Designing a minibinder against a prohead protease

An exposed β-strand poses a mixed chemical problem: its backbone needs hydrogen-bond partners, its greasy side chains invite cover, and its charges resist being stripped of water. The site here, on a prohead protease from Eubacteriales, sets Met94, Val96, Leu98 and Val109 among Asp97, Glu100, Lys108 and Arg111.

Target sequence: MATNIKQLLNQVLSSPEIVNLLPNKRVYFLHAEAPEKPYLEYEIIDEFGEAWAENREIATNYYIQVDIFSMGDYTAIENAVKDTMISYGFKRSMSVDLYENDIKLYHKVMRFVITLKNK

Starting binder: SRIIRLLFEIAEEFDAERIYAYRMKDGRVAVRVRTEDGNFYFFIYPDGRFDPNPVTLEEFKERRR

The predicted pose of the binder on its target:
Amino acid sequence: MATNIKQLLNQVLSSPEIVNLLPNKRVYFLHAEAPEKPYLEYEIIDEFGEAWAENREIATNYYIQVDIFSMGDYTAIENAVKDTMISYGFKRSMSVDLYENDIKLYHKVMRFVITLKNK
Amino acid sequence: SRIIRLLFEIAEEFDAERIYAYRMKDGRVAVRVRTEDGNFYFFIYPDGRFDPNPVTLEEFKERRR
Repeated sequence: MATNIKQLLNQVLSSPEIVNLLPNKRVYFLHAEAPEKPYLEYEIIDEFGEAWAENREIATNYYIQVDIFSMGDYTAIENAVKDTMISYGFKRSMSVDLYENDIKLYHKVMRFVITLKNK
Repeated sequence: SRIIRLLFEIAEEFDAERIYAYRMKDGRVAVRVRTEDGNFYFFIYPDGRFDPNPVTLEEFKERRR
């Protein structure tokens, strides 16, 4: 059982449904060094207290970003990320489709939110 | 990144359903924001600034050339 957000993200995003679609068979935290395309990066972009008791934070909202970089159609990867994240209790937030002309890659940015109880 | 952060800020400002962006060769980012009320078009400049007032579709097409 994952006990913190970083462990949970590594568990979720390393699911076979996702990594089997990637040539490197893994996901990257923050930065991928010379990855084969397509590839994924993820990060925790913010966190805020959601609930307090006795002036102490007892639950935290975590805001997550997953980046898909691909030379072509990324629909299967996008759907796998979406479905897997939702199955673990993440809620979808806004997403952005961007084309990075300087590196000739499509860049899908997906954001998610989850509330976890503090230890 | 700064550009990604700005795109999400624009999405929130316009209560967007989708955002599509294209980084141009000159460093500008052409942005189409789809909302319930239609599309809004912006350019983000290489230094990260943008005019908060959207341009018309015709201006958007012309300025992307």

The 65-residue binder pairs its first strand with the target's strand and lays its first helix over the nonpolar side chains. All structures and outcomes here are computer predictions, with nothing measured. Each variant is compared with the template, the best design so far, and its changes carry forward only if it ranks higher. In the problems, residues numbered above 60 are the target's, and the rest are the binder's.

1. Problem: In the binder's helix, Phe8 covers the target's Met94, Ser95, Val96, Val109 and Arg111, while loop residue Lys25 grazes Asn101. How does F8I/K25R fare? Solution: It ranks lower, and the model cannot place it reliably. Both changes keep the general character of the side chain, and either could be responsible.

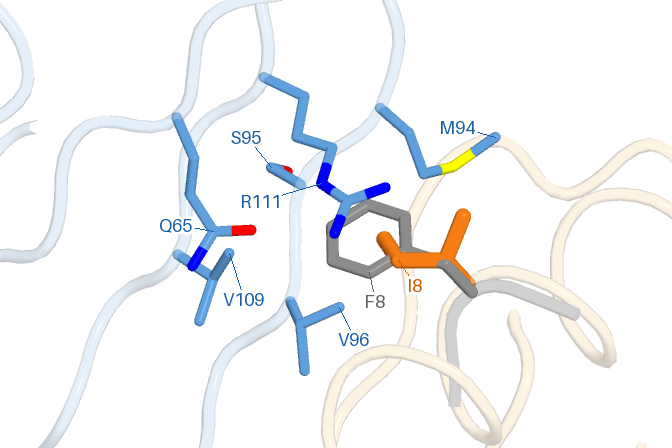
F8I near the target's Met94, Val96, Val109 and Arg111, with the old side chain gray, the new one orange and target residues blue. Throughout, dashed lines are the polar contacts of just the one model drawn; a bond that most other predictions lack is treated as absent in the text.

2. Problem: Ala21 makes backbone hydrogen bonds to Asp97 and Tyr99 and touches Leu98. Arg23 bonds to Tyr99's backbone and forms a salt bridge with Glu100. What follows from A21E/R23K? Solution: Computed binding goes down sharply, leaving no dependable complex. Lysine keeps the positive charge, so the likelier culprit is glutamate, which brings bulk and charge to a spot beside nonpolar Leu98.

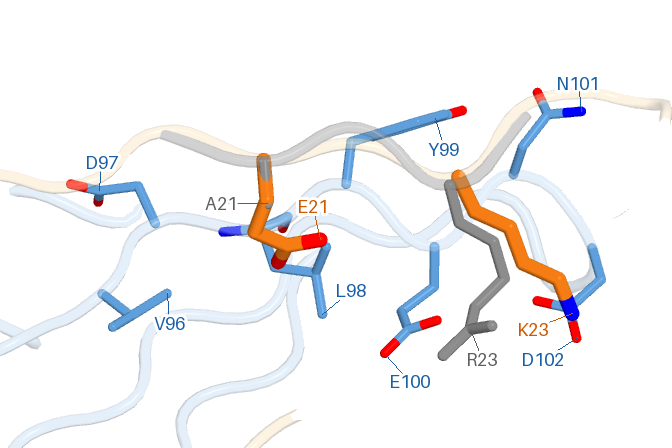
A21E/R23K, overlaid on the template's pose, near the target's Asp97, Leu98, Tyr99 and Glu100.

3. Problem: Phe8 lies over the nonpolar patch, Ala21 meets Leu98, and Lys25 skims Asn101. What does F8W/A21F/K25S do? Solution: It is strongly disfavored by the calculation, and its position is uncertain. The larger rings may hold the paired strands apart, although the loop change could also contribute.

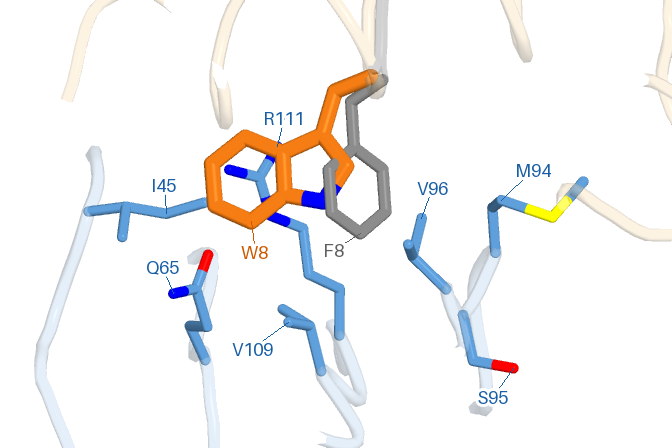
F8W, overlaid on the template's pose, near the target's Met94, Val96, Val109 and Arg111.

4. Problem: Ile19, in the binder's strand, shares Val96 with Phe8 and bonds to Asp97's backbone. Loop residue Ala16 just reaches Met94. Where does F8V/A16R/I19S rank? Solution: It underperforms in silico, with no trustworthy pose. Valine and serine together remove much of the carbon around Val96, which may leave it poorly covered.

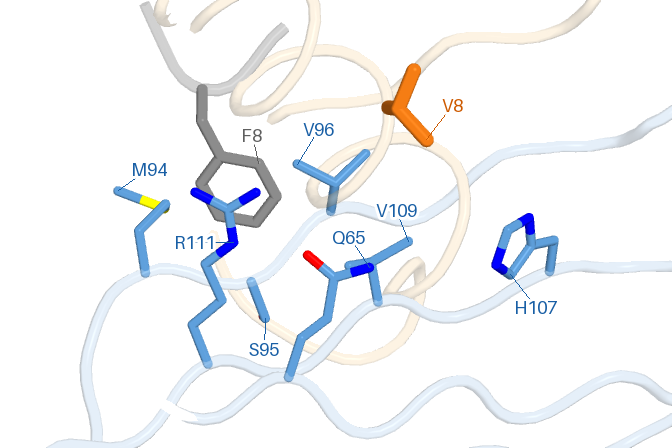
F8V, overlaid on the template's pose, near the target's Met94, Val96 and Val109.

5. Problem: Ala11 rests against Met94, Glu17 brushes the same residue, and Arg23 pairs with Glu100. What is expected of A11V/E17Y/R23H? Solution: The variant is predicted to weaken binding, and the model settles on no clear arrangement. Crowding near Met94 is one possibility, and the shorter, mostly neutral histidine is another.

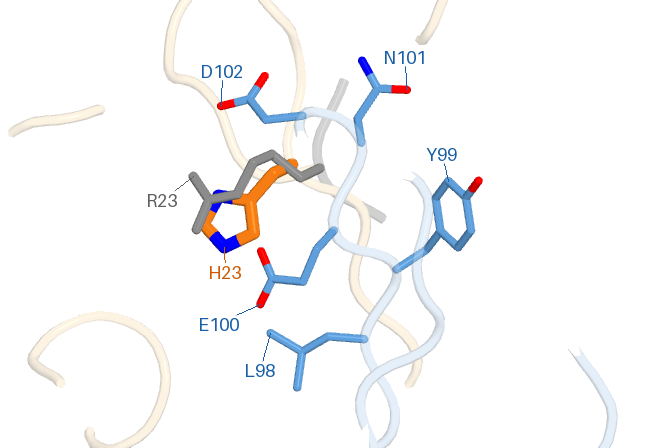
R23H near the target's Tyr99, Glu100 and Asn101.

6. Problem: Phe8 still spans Met94 to Arg111, with Lys25 on the fringe by Asn101. How does F8L/K25Q compare? Solution: It ranks lower and cannot be positioned with confidence. Every variant so far that alters Lys25 also alters Phe8, so their effects remain entangled.

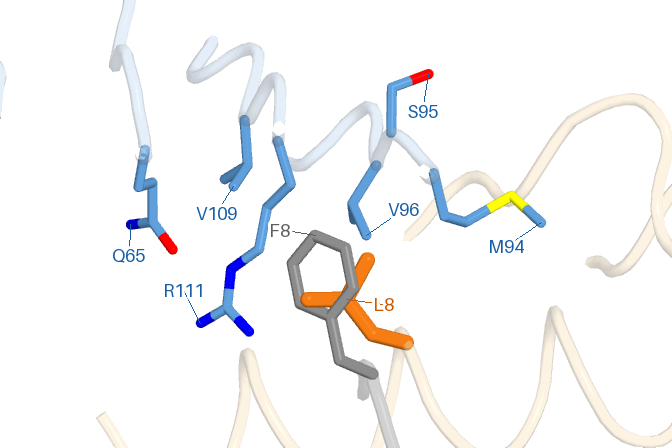
F8L near the target's Met94, Val96, Val109 and Arg111.

7. Problem: Arg18 forms a salt bridge with Asp97 but sits near the like charge of Lys108. Ile19 contacts Val96 and Asp97's backbone. What happens with R18N/I19V? Solution: It outperforms in silico and becomes the template. Val19 keeps isoleucine's contacts, while Asn18 has no lasting partner. Relief from repulsion by Lys108 may outweigh the lost salt bridge, though valine, which suits strands well, could share the credit.

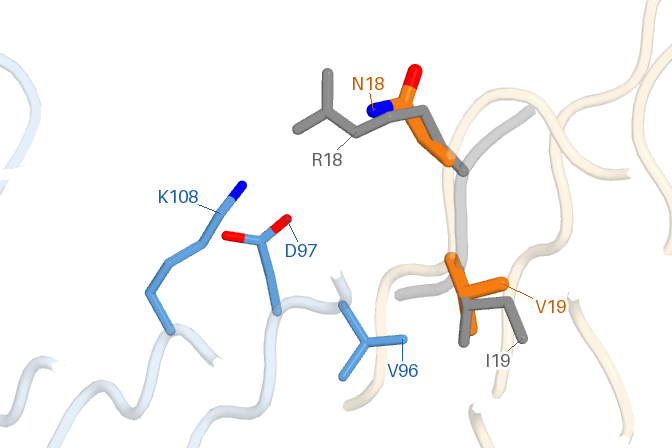
R18N/I19V near the target's Val96, Asp97 and Lys108.

8. Problem: Phe8 covers the nonpolar patch, Glu17 now has no steady contact, and Tyr22 lies against Tyr99 and hydrogen-bonds to Asn101. What is the effect of F8L/E17D/Y22F? Solution: Computed binding goes up, and all three changes carry forward. Leu8 touches Val96 and Arg111, Phe22 keeps Tyr99, and Asp17 and Asn18 now bond to Ser95's backbone. Ile4 gains Val96 and Leu7 gains Leu98, while the Ala21–Leu98 contact and the Arg23–Glu100 salt bridge disappear. A smaller residue at 8 may let the helix reseat and the strand pairing extend. F8L also appears in variant 6, so its context evidently matters.

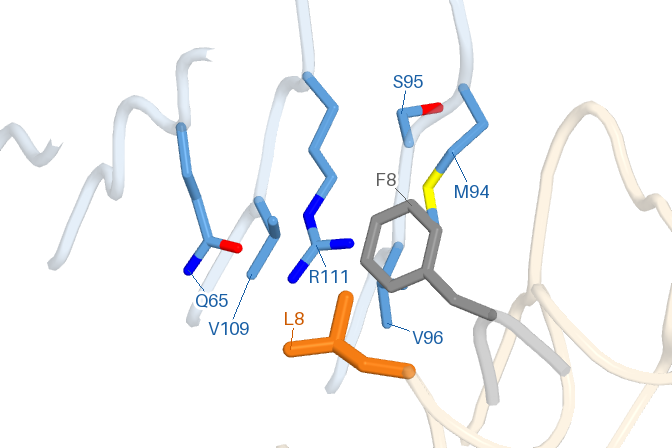
F8L near the target's Met94, Ser95, Val96 and Arg111.

9. Problem: Ile3, early in the helix, lightly touches Leu98 and Glu100. Asn18 hydrogen-bonds to Ser95 and Asp97. How does I3R/N18L do? Solution: The variant ranks far lower, with no reliable pose. Leucine's side chain cannot make the amide's hydrogen bonds, a plausible cost, and arginine puts a charge near Leu98.

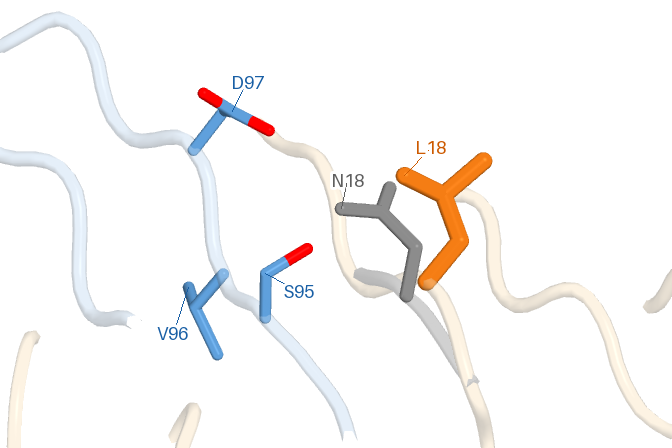
N18L, overlaid on the template's pose, near the target's Ser95, Val96 and Asp97.

10. Problem: Asn18 engages Ser95 and Asp97, and Ala21 pairs with the backbone of Asp97 and Tyr99. What does N18M/A21L bring? Solution: It is predicted to weaken binding greatly, and the complex is left unresolved. Methionine gives up the polar bonds, and leucine may be too large at 21. Each enlargement of Ala21 has accompanied a steep fall, though never as a lone change.

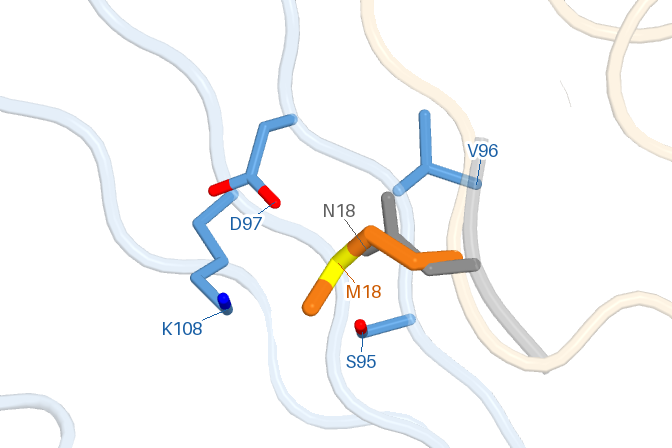
N18M, overlaid on the template's pose, near the target's Ser95, Asp97 and Lys108.

11. Problem: Leu8 contacts Val96 and Arg111, and Phe22 leans on Tyr99. How is L8F/F22A judged? Solution: It is disfavored by the calculation. Phe8 recovers its broad footprint, Ala22 still reaches Tyr99, and Arg23 regains Glu100. However, the Ile4–Val96, Leu7–Leu98 and Asp17–Ser95 contacts vanish, reversing gains from variant 8. This suggests that the ring at 8 shifts its neighbors, although losing the ring at 22 may also hurt.

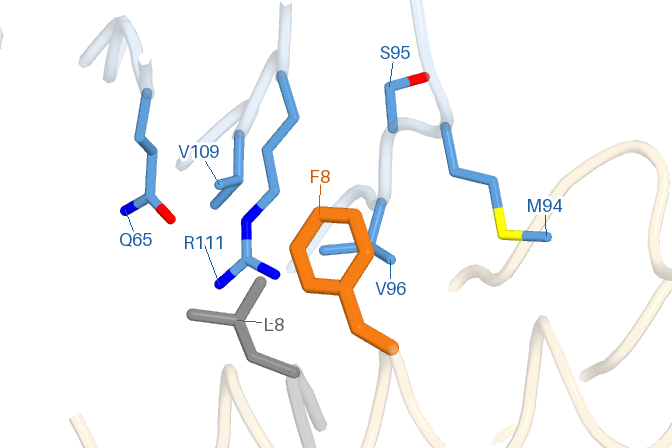
L8F near the target's Met94, Ser95, Val96, Val109 and Arg111.

12. Problem: Ala11 only grazes Met94, and Asn18 bonds to Ser95 and Asp97. What results from A11Y/N18H? Solution: Computed binding goes down. Tyr11 lies against Met94 and Ser95 and bonds to Ser93's backbone, while His18 keeps a hydrogen bond to Asp97. Yet the bonds to Ser95 from positions 17 and 18 are gone, as is the Ile4–Val96 contact. The added bulk seems to pry open this end of the strand pair.

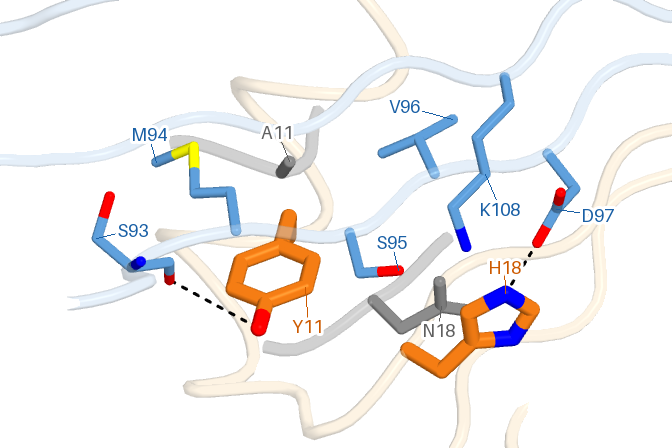
A11Y/N18H near the target's Ser93, Met94, Ser95 and Asp97.

13. Problem: Ile4 sits among Val96, Leu98, His107 and Val109, and Leu8 meets Val96 and Arg111. Where does I4M/L8I land? Solution: It is favored by the calculation and becomes the template. Met4 keeps the same partners, Ile8 turns to Met94 and Val109, and Ala11 settles against Met94. Flexible methionine and branched isoleucine may together fit the patch more closely. Isoleucine at 8 is therefore workable in this setting, despite variant 1.

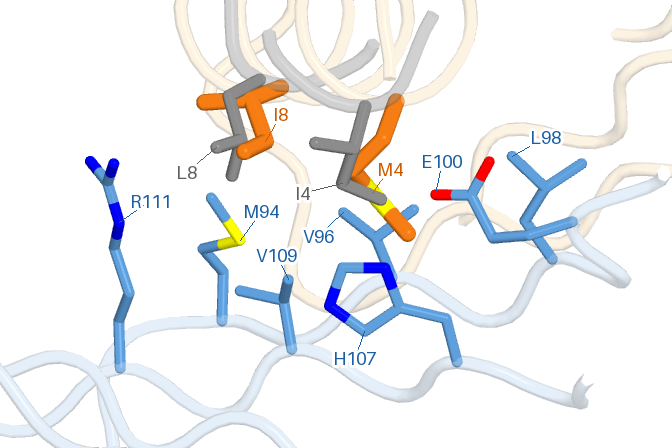
I4M/L8I near the target's Met94, Val96, Leu98, His107 and Val109.

14. Problem: Met4 nestles against Val96, Leu98, His107 and Val109, while Asp17 bonds to Ser95's backbone. What is predicted for M4N/D17N? Solution: It underperforms badly in silico, without a credible pose. Asn17 could still make a backbone bond, so suspicion falls on Asn4, a short polar group in largely greasy surroundings.

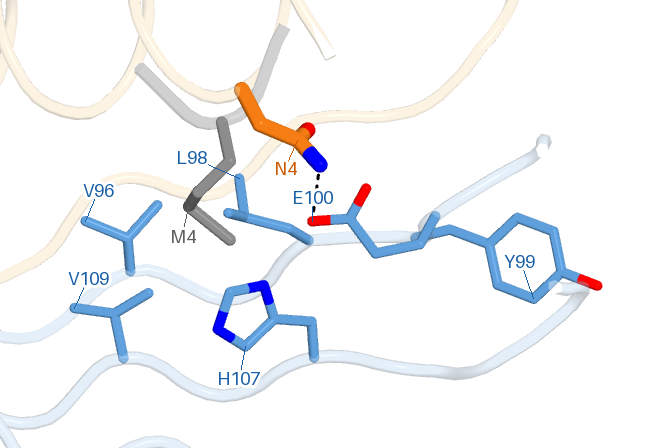
M4N near the target's Val96, Leu98, His107 and Val109.

15. Problem: Neither Leu6 in the helix nor Glu36 in a loop makes steady contact with the target. How does L6I/E36K fare? Solution: It is predicted to strengthen binding, and both changes are kept. The new residues also stay clear of the target, so contacts do not explain the gain. An effect on the binder's fold or overall charge is conceivable.

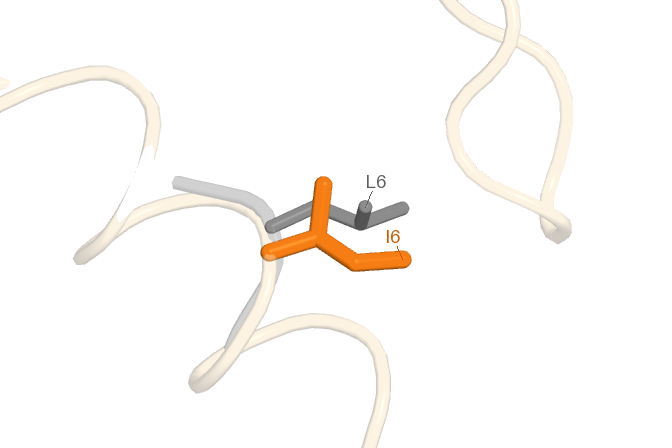
L6I, with no target residue close enough to be drawn.

16. Problem: Lys25 skims Asn101, and Asn53 lies in a loop off the interface. What does K25N/N53A do? Solution: It ranks lower. Neither new residue holds the target, and although Ser1 gains a hydrogen bond to Glu100, Ala21, Phe22 and Arg23 all lose Tyr99. The loop at 25 may help position this end of the strand, which would fit the earlier losses involving Lys25.

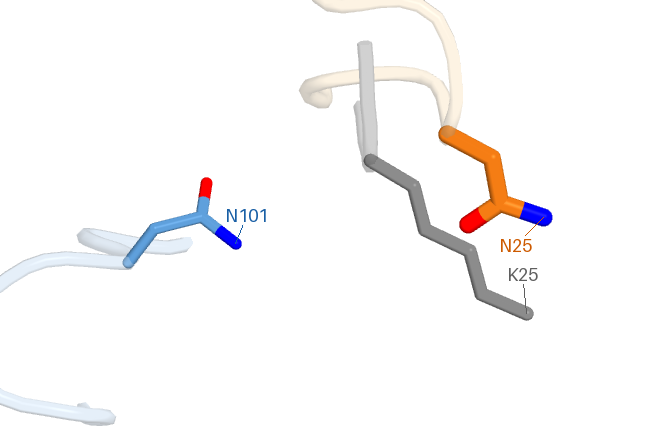
K25N near the target's Asn101.

17. Problem: Ile3 touches Leu98, Met4 covers Val96, Leu98, His107 and Val109, and Tyr20 brushes Asp97. How does I3M/M4K/Y20F compare? Solution: Computed binding drops steeply. Met3 and Phe20 keep their predecessors' contacts. Lys4 forms a salt bridge with Asp67 but abandons Val96 and Leu98, and Ile8 loses Val109. The new charge pair probably cannot repay the lost nonpolar cover.

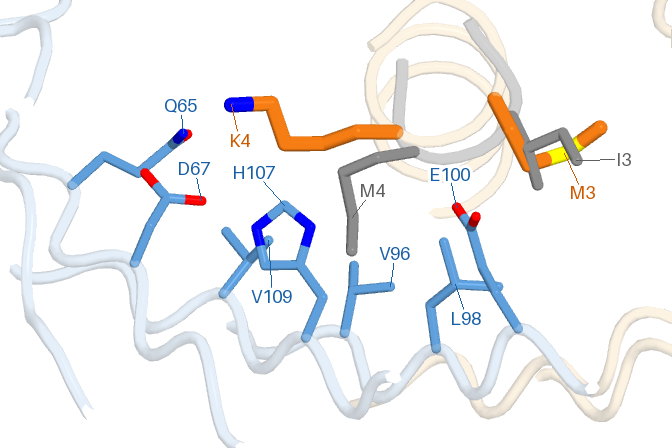
I3M/M4K near the target's Asp67, Val96, Leu98, His107 and Val109.

18. Problem: Tyr20 lightly contacts Asp97, and Val29, in the binder's second strand, has no regular target partner. What comes of Y20K/V29A? Solution: The calculation disfavors it. Lys20 lies against Asp97 without forming a salt bridge, and Ala29 remains off the interface. Ser1 picks up Glu100, but positions 21 to 23 again release Tyr99. Both changes replace good strand formers, so the binder's sheet may lose support.

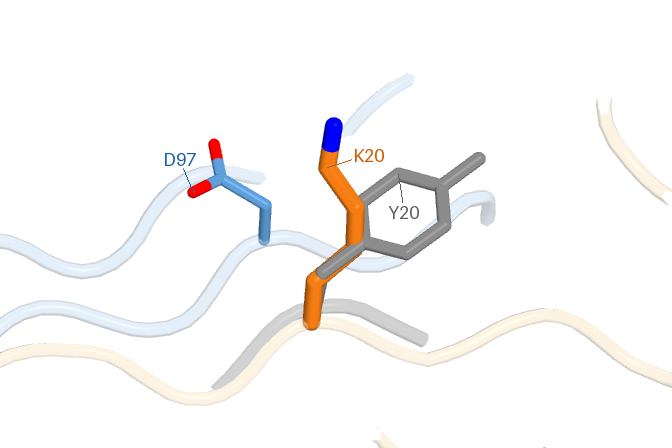
Y20K near the target's Asp97.

The best design is variant 15, which carries I4M/L6I/F8I/E17D/R18N/I19V/Y22F/E36K. It ranks far above the start, and its interface is modelled with confidence.

Final binder: SRIMRILIEIAEEFDADNVYAFRMKDGRVAVRVRTKDGNFYFFIYPDGRFDPNPVTLEEFKERRR

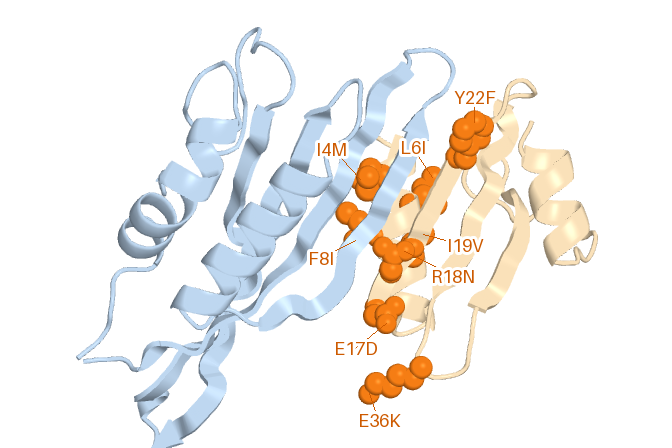
The final complex, with the target pale blue, the binder pale orange and side chains that differ from the start as orange spheres.

For this target, the predictions favor a binder strand paired along the target's Ser95, Asp97 and Tyr99 through the backbone of positions 17, 19, 21 and 23. On that strand they favor a small polar amide at 18 for Ser95 and Asp97, valine at 19 against Val96, alanine at 21, and an aromatic ring at 22 beside Tyr99. In the helix they favor medium-sized nonpolar side chains at 3, 4, 7 and 8, covering the target's Met94, Val96, Leu98 and Val109, with a small residue at 11 and Glu12 pairing with Arg111.

The predictions disfavor polar or charged groups at binder position 4, greasy ones at 18, added bulk at 11 or 21, and replacement of Lys25. Because every variant combines changes, these preferences are inferences. In these models, a new salt bridge or hydrogen bond does not make up for lost strand pairing or an uncovered nonpolar patch.